# Mutating a minibinder against a RelE/ParE family toxin

The binder covers an exposed strand near the target's N-terminus and the adjoining faces of two helices. The strand offers backbone hydrogen bonds, while the helices present nonpolar side chains bordered by charged ones. The target is a type II toxin-antitoxin system RelE/ParE family toxin from a Myxococcales bacterium, possibly one domain of it.

Target sequence: MASLAILDEAAEEVVAAAEYIEEEREGYGRLFLNEYGDKLTQVARFPQSGARLQRRVAGLELRAFSLKRFPYTVVVAVQEGRSVIIAVAHMSREPGYWRDRLDETSS

Starting minibinder, 69 residues: MALSFLLEGVDSPEEIVKEARRIGEEFWGEPLPEFDVDEIDMTKVEVDGFKLYLLPSYKGEPLLIFIKN

This is the structural model for those sequences.
């Protein structure tokens, strides 16, 4: 079983992406969710395998896990053996738009 | 804060609710309100400050996202 903490905003992004993709093309929302699930497993087992984003923010190491067939990236904050999904970002979004969410993860 | 997870070896609404409740109560350390899941297909449930999204998986493993407000 792969389970990860995820910010509310990121959880809404996963749901919205799955719904949008399914609406565009029947059956593809399920493919998106399958790839998202694969990333959940990867983050849980190998959090450091993601692409390193710039410098640490608020003492957190940031890693990116891009989906293969969909233009989405799972952004993860890693600290002291904990991983939290902070964004599931469509590649057309402004880079780093999720940075303000990090103040909420440090409380 | 929300929780995202895959349910392995679970293929009925009753088992989905049972496992989701177990995992959520462990994560938040408190009892969850009563809720039901009618279908395995893309399902949204909102109960007293909790949202549950049941997102069927291509590999036959339900993906769940719990949001506690």
């Amino acid at each position: 079983m792969a389970s990860l903490a995820i910010l509310d905003e990121a959880a809404e992004e996963v749901v919205a992406a799955a719904e949008y993709i399914e609406e565009e093309r029947e059956g593809y929302g399920r493919l998106f969710l399958n790839e998202y699930g694969d990333k959940l497993t990867q983050v849980a087992r190998f959090p450091q395998s993601g692409a390193r984003l710039q410098r640490r923010v608020a003492g957190l190491e940031l890693r990116a896990f891009s989906l293969k067939r969909f233009p989405y990236t799972v952004v993860v904050a890693v600290q002291e053996g904990r991983s939290v999904i902070i964004a599931v970002a469509h590649m057309s979004r402004e880079p780093g738009y999720w940075r303000d969410r990090l103040d909420e993860t440090s409380s | 804060m929300a929780l995202s997870f895959l349910l392995e070896g679970v293929d009925s609404p009753e088992e989905i609710v049972k496992e989701a409740r177990r995992i959520g109560e462990e994560f938040w350390g408190e009892p969850l309100p009563e809720f039901d899941v009618d279908e395995i297909d893309m399902t949204k449930v909102e109960v007293d400050g909790f949202k549950l999204y049941l997102l069927p998986s291509y590999k036959g493993e339900p993906l769940l996202i719990f949001i506690k407000n």

All structures and binding outcomes here are model predictions, with no experimental measurement behind them.

At the start, the binder's first strand pairs with the target's, with binder Ala2, Ser4 and Leu6 bonding to target Ile6, Leu4 and Ala2, respectively. The binder's third and fourth strands lie against the helices, and its Asp41, Lys51 and Lys59 form salt bridges to target Arg30, Glu12 and Asp38. Each round mutates the incumbent, the best design so far, and is compared with it. Mutated positions always belong to the binder.

## Round 1: F5V/V47I

F5V/V47I is computed to be strongly favorable. In the first strand, Phe5 touched target Ser3, whereas Val5 touches both Ser3 and Met1. Binder Leu7 also gains target Met1, while binder Ile23 and Phe27 lose their contacts. Position 47, in the second strand, has no steady target contact as either residue. A compact, β-branched valine may suit the paired strand, although this round cannot separate the mutations. Both are carried forward.

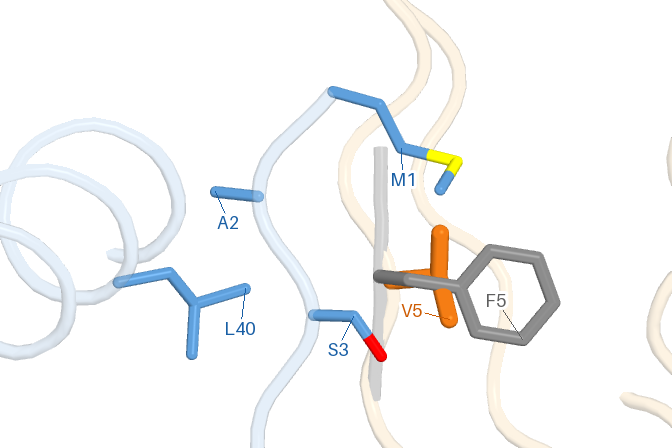
F5V beside target Met1, Ala2, Ser3 and Leu40, with the old side chain gray, the new one orange and target residues blue. These views use one predicted model apiece and draw its polar contacts as dashes; the text counts only contacts that most of the models share.

## Round 2: L63E/I65A

L63E/I65A is far inferior by the score, and the model cannot place the variant reliably. In the incumbent's fourth strand, Leu63 rests on target Tyr36 and Ile65 on target Val14. Adding a charge at one position and trimming the other probably spoils a nonpolar patch facing the helices.

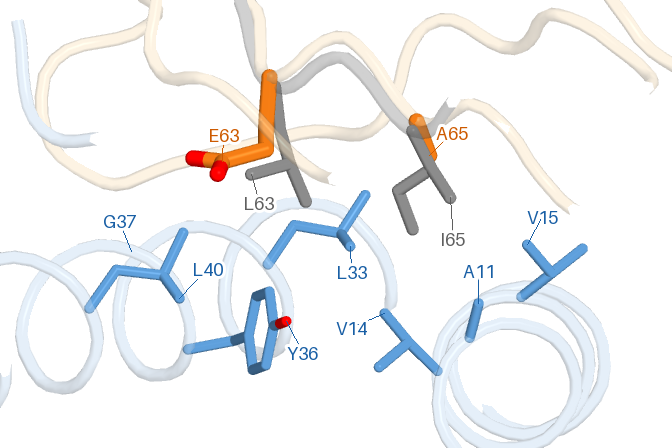
L63E/I65A overlaid on the incumbent's pose, near target Val14, Leu33 and Tyr36.

## Round 3: L64W

The single mutation L64W is computed to be highly unfavorable, leaving no dependable pose. Leu64 has no steady target contact, so lost contacts do not explain this. Since strand side chains alternate faces, it may point into the binder's core, where tryptophan could be too large.

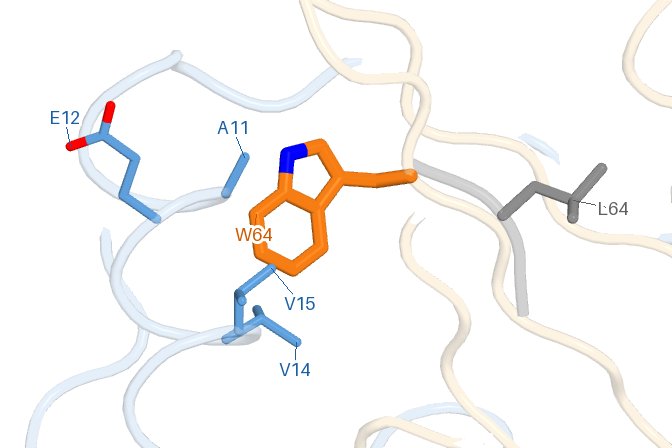
L64W overlaid on the incumbent's pose, with target Ala11, Glu12, Val14 and Val15.

## Round 4: A2I

With A2I, the design is much inferior by the score and its placement is uncertain. Binder Ala2 lies against target Ile6 and makes backbone hydrogen bonds to Ile6 and Asp8. A larger side chain may hold the strands too far apart for these bonds.

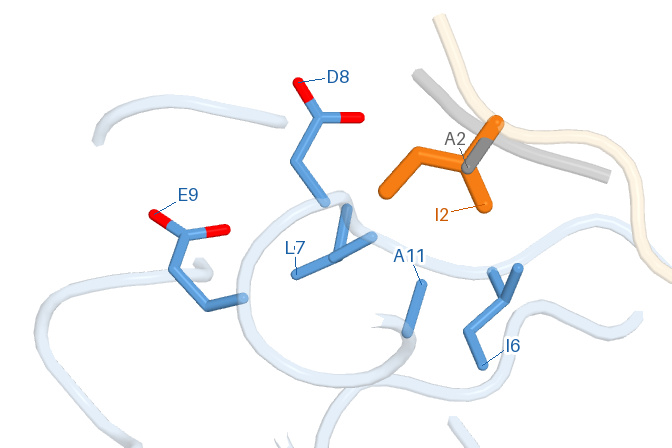
A2I overlaid on the incumbent's pose, beside target Ile6, Leu7 and Asp8.

## Round 5: S4G

S4G is computed to be very unfavorable, and no trustworthy complex emerges. Besides pairing with target Leu4, Ser4 touches target Ile6 and Leu40 and hydrogen-bonds to Tyr36. Glycine removes the side chain and loosens the backbone, either of which could unsettle the strand.

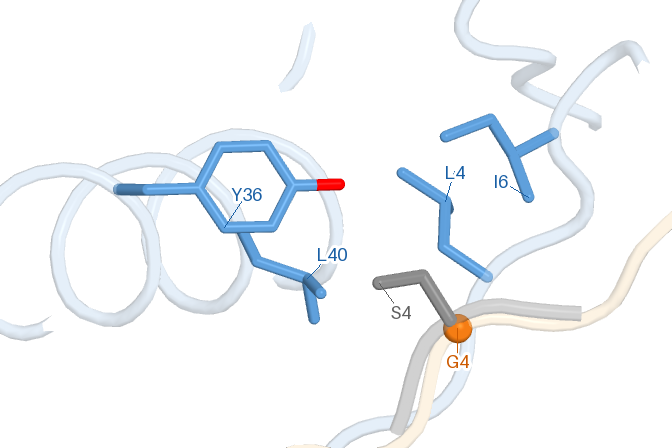
S4G among target Leu4, Ile6, Tyr36 and Leu40.

## Round 6: A2V

By the score, A2V is far inferior, again without a reliable pose. Valine is smaller than isoleucine but also branches next to the backbone. The space that binder Ala2 occupies against target Ile6 appears too tight even for this.

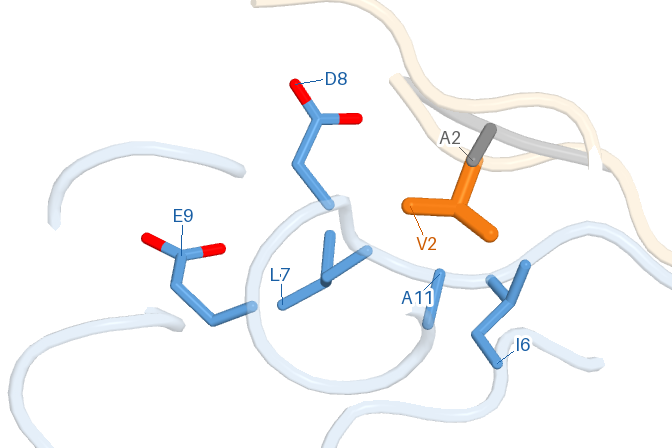
A2V overlaid on the incumbent's pose, beside target Ile6, Leu7 and Asp8.

## Round 7: A2K/Y53V

A2K/Y53V is computed to be strongly unfavorable. Lys2 keeps the backbone pairing with target Ile6 and forms a salt bridge to Asp8, but loses alanine's packing on Ile6 and backbone bond to Asp8. In the third strand, Val53 gives up tyrosine's contact with target Val15. The pose shifts, and binder Met42, Ile65 and Ile67 lose contacts with the first helix. The salt bridge and a few new contacts along the target's strand apparently cannot compensate.

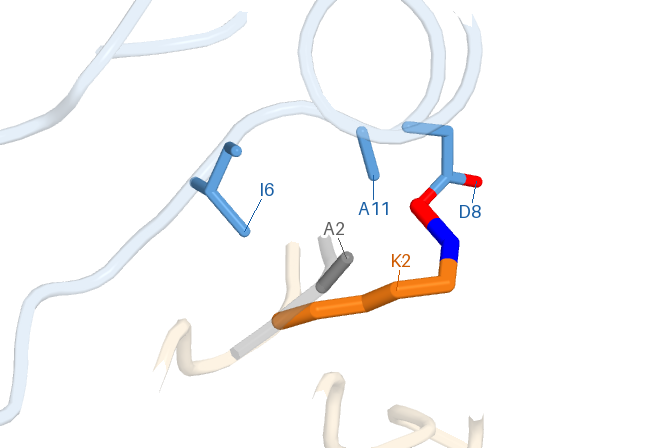
A2K with target Ile6, Asp8 and Ala11.

## Round 8: L6I/M42K

The pair L6I/M42K is inferior by the score. Ile6 retains leucine's contacts with target Ala2 and Gly37 and adds Leu40. The loop residue Met42 lay against target Val15 and Glu19, whereas Lys42 finds no steady partner, even with that glutamate available. Losing methionine's nonpolar packing is a plausible cost, though either mutation could be responsible.

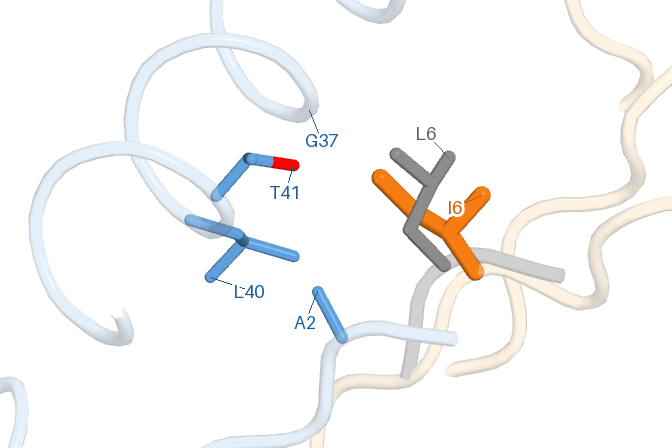
L6I with target Ala2, Gly37, Leu40 and Thr41.

## Round 9: K51N/Y53M

K51N/Y53M is computed to be highly unfavorable, and the binder's position becomes unreliable. In the incumbent, Lys51 only grazes target Glu12, while Tyr53 covers target Val15. Removing both the positive charge and the ring may leave the first helix poorly matched.

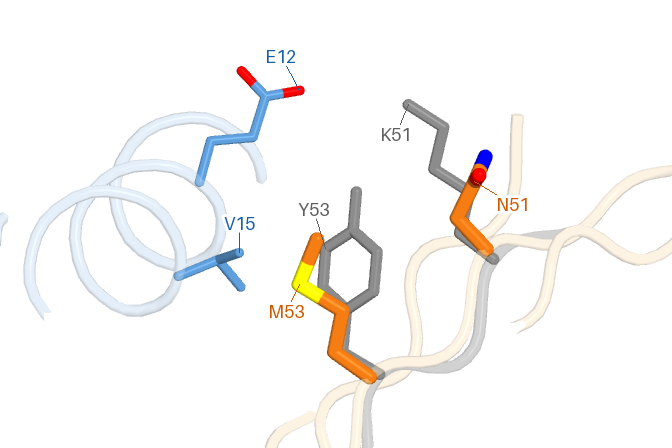
K51N/Y53M overlaid on the incumbent's pose, facing target Glu12 and Val15.

## Round 10: V5F/Y58D

The score marks V5F/Y58D as inferior. Restoring Phe5 removes the contacts that binder residues 5 and 7 made with target Met1. In a loop over the second helix, Asp58 trades tyrosine's packing on target Leu31 and Asn34 for a salt bridge to Arg30 and hydrogen bonds to Asn34. Such polar bonds compete with water and may not repay the lost packing, but their effect is entangled with the reversion.

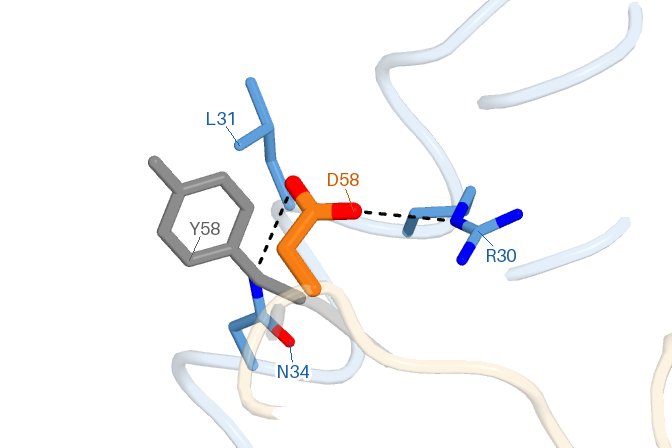
Y58D near target Arg30, Leu31 and Asn34.

## Round 11: L6I/L55Y

L6I/L55Y is computed to be unfavorable. Ile6 again adds target Leu40, and Tyr55 in the third strand touches target Leu33 as leucine did. The contacts offer no clear explanation. L6I has now appeared in two inferior variants, though never alone.

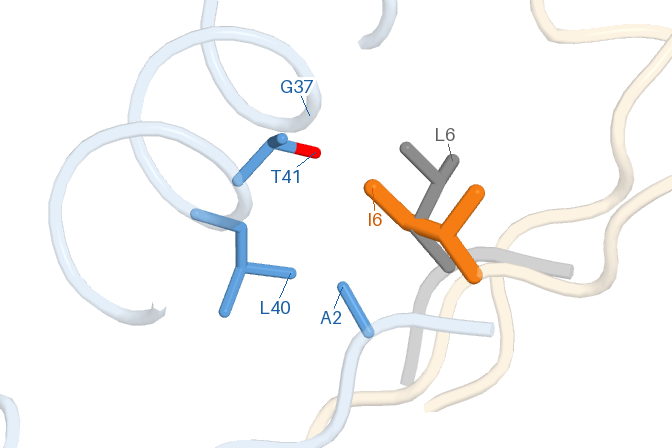
L6I beside target Ala2, Gly37, Leu40 and Thr41.

## Round 12: E8M/E61G

Changing two loop residues with E8M/E61G gives a design inferior by the score. Binder Glu8 touched target Met1 and hydrogen-bonded to its backbone, while Met8 merely brushes it. Gly61 loses glutamate's marginal contact with target Asn34. The missing hydrogen bond may matter, as may the flexibility glycine adds.

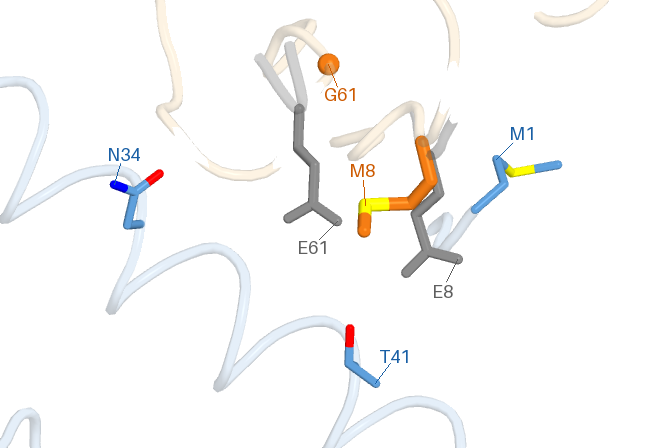
E8M/E61G with target Met1, Asn34 and Thr41.

## Round 13: S4F

S4F is computed to be very unfavorable, with no dependable binding arrangement. The space serine occupies among target Ile6, Tyr36 and Leu40 probably cannot hold a phenyl ring. Together with S4G, this suggests that the position needs a side chain, but a small one.

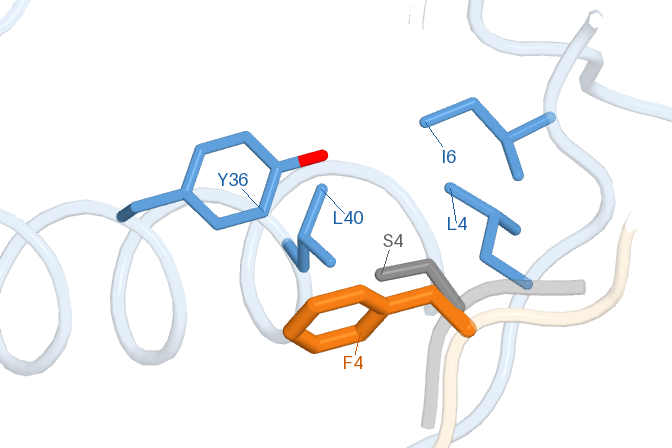
S4F among target Leu4, Ile6, Tyr36 and Leu40.

## Round 14: L3E/I65T

L3E/I65T proves far inferior by the score and cannot be placed with confidence. Binder Leu3 only skims the target's strand from Ser3 to Ile6, and Ile65 contacts target Val14. Both replacements are more polar, which could weaken the interface or the binder's own sheet.

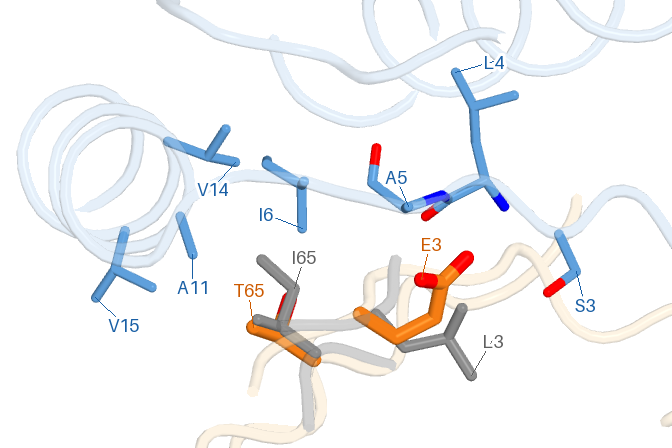
L3E/I65T overlaid on the incumbent's pose, near target Leu4, Ala5, Ala11 and Val14.

## Round 15: V5K/I67P

The combination V5K/I67P is computed to be strongly unfavorable, and its pose is unresolved. Val5 lay against target Met1 and Ser3, and Ile67 against target Ala11. Lysine brings charge to the first site, while proline removes a backbone hydrogen-bond donor and may distort the fourth strand. Either could account for the result.

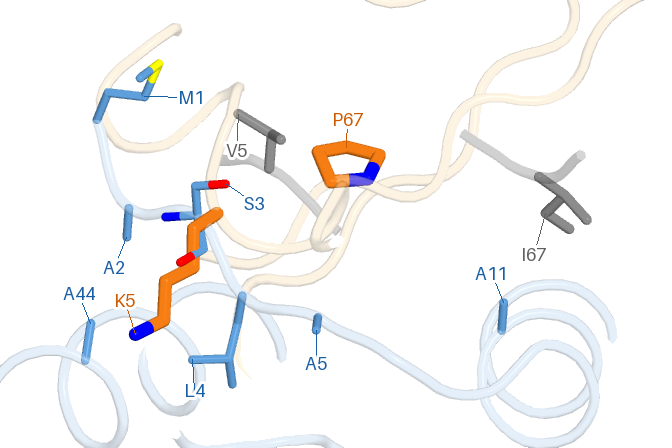
V5K/I67P overlaid on the incumbent's pose, near target Met1, Ser3 and Ala11.

## Round 16: V5Y

V5Y alone is much inferior by the score. Tyr5 keeps valine's contacts with target Met1 and Ser3 and adds Ala2, yet binder Leu7 loses target Met1. Leu7 also lacks that contact with Phe5, suggesting that an aromatic ring here disturbs the fit around the target's N-terminus.

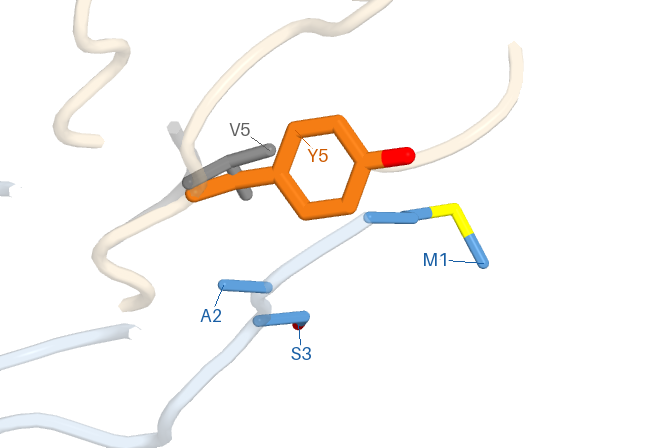
V5Y beside target Met1, Ala2 and Ser3.

## Round 17: S4A/F50Y

S4A/F50Y is computed to be favorable. Ala4 gives up serine's hydrogen bond to target Tyr36 but keeps the pairing with Leu4 and the packing on Ile6 and Leu40. Position 50, in the third strand, has no steady target contact before or after, and binder Met42 gains target Gly29. A methyl group may suit the small, mostly nonpolar pocket, though Tyr50 could contribute indirectly. Both mutations join the incumbent.

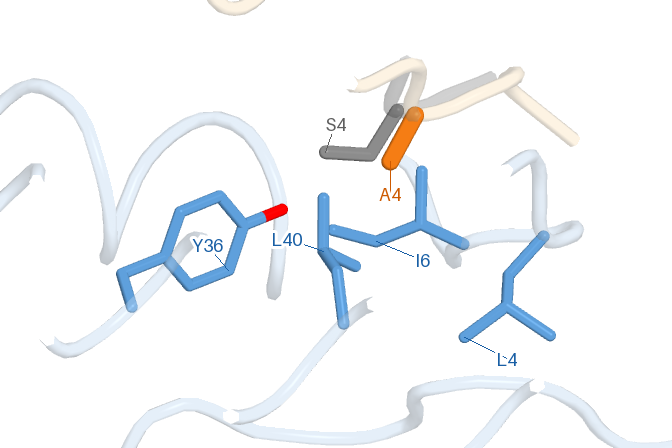
S4A among target Leu4, Ile6, Tyr36 and Leu40.

## Round 18: Y53L/I65V

By the score, Y53L/I65V is greatly inferior. In this incumbent, Tyr53 touches target Val15 and hydrogen-bonds to Glu12, while Ile65 touches target Ala11 and Val14. Neither replacement keeps a steady contact, and binder Met42 also loses target Ala18. The shorter side chains seem unable to reach the first helix, despite being hydrophobic.

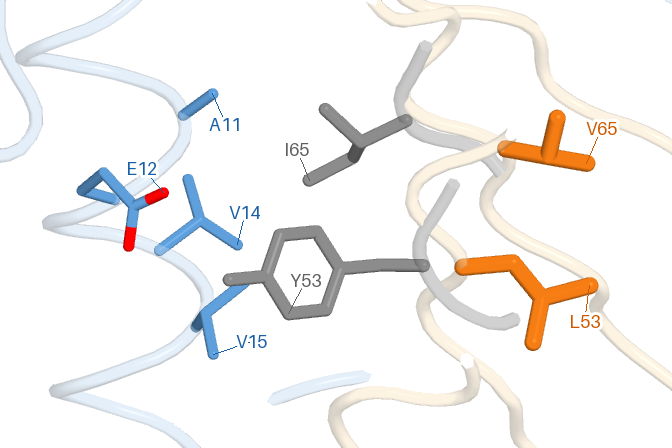
Y53L/I65V facing target Ala11, Glu12, Val14 and Val15.

## Round 19: L52I

L52I is computed to be favorable and is carried forward. Neither residue at this third-strand position has a steady target contact, so the interface gives no direct explanation. Isoleucine's preference for β-strands might steady the segment that presents binder Lys51 and Tyr53.

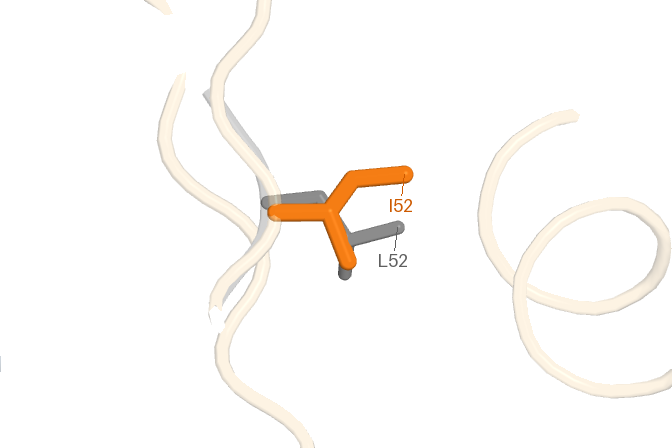
L52I, with no target residue close enough to be drawn.

## The resulting design and the target's preferences

The best design carries S4A/F5V/V47I/F50Y/L52I. It is far superior to the start by the score, and its interface is predicted with confidence.

Final sequence: MALAVLLEGVDSPEEIVKEARRIGEEFWGEPLPEFDVDEIDMTKVEIDGYKIYLLPSYKGEPLLIFIKN

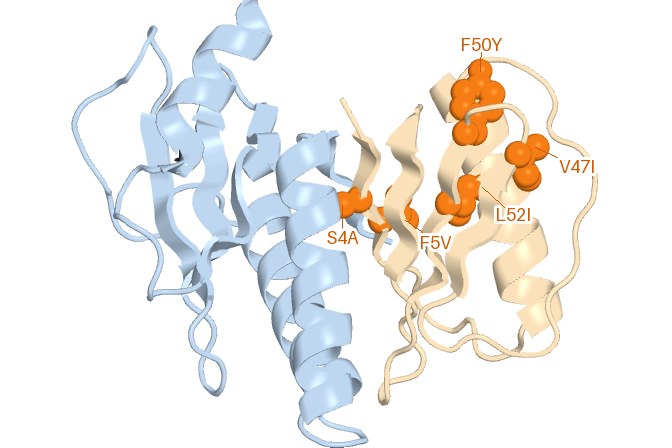
The final complex, with the target pale blue, the binder pale orange and side chains that differ from the start as orange spheres.

The predictions favor a closely paired strand, with binder positions 2, 4 and 6 bonded to the target's backbone. Position 2 does best as alanine against target Ile6. Position 4 suits alanine or serine beside target Ile6 and Leu40. At the target's Met1, the preferred designs have binder Val5, Leu7 and a hydrogen-bonding Glu8.

Over the helices, the predictions favor substantial nonpolar or aromatic side chains: binder Tyr53 on target Val15, Ile65 and Ile67 around target Ala11, Leu55 and Leu63 on target Leu33, Tyr58 on target Leu31, and Met42 against target Ala18 and Glu19. This evidence comes from paired mutations, so individual contributions remain uncertain. Salt bridges to target Glu12, Arg30 and Asp38 border the patch.

The modelled outcomes argue against enlarging position 2, placing glycine or phenylalanine at 4, putting an aromatic ring at 5 or tryptophan at 64, and shortening or charging the nonpolar side chains that face the helices.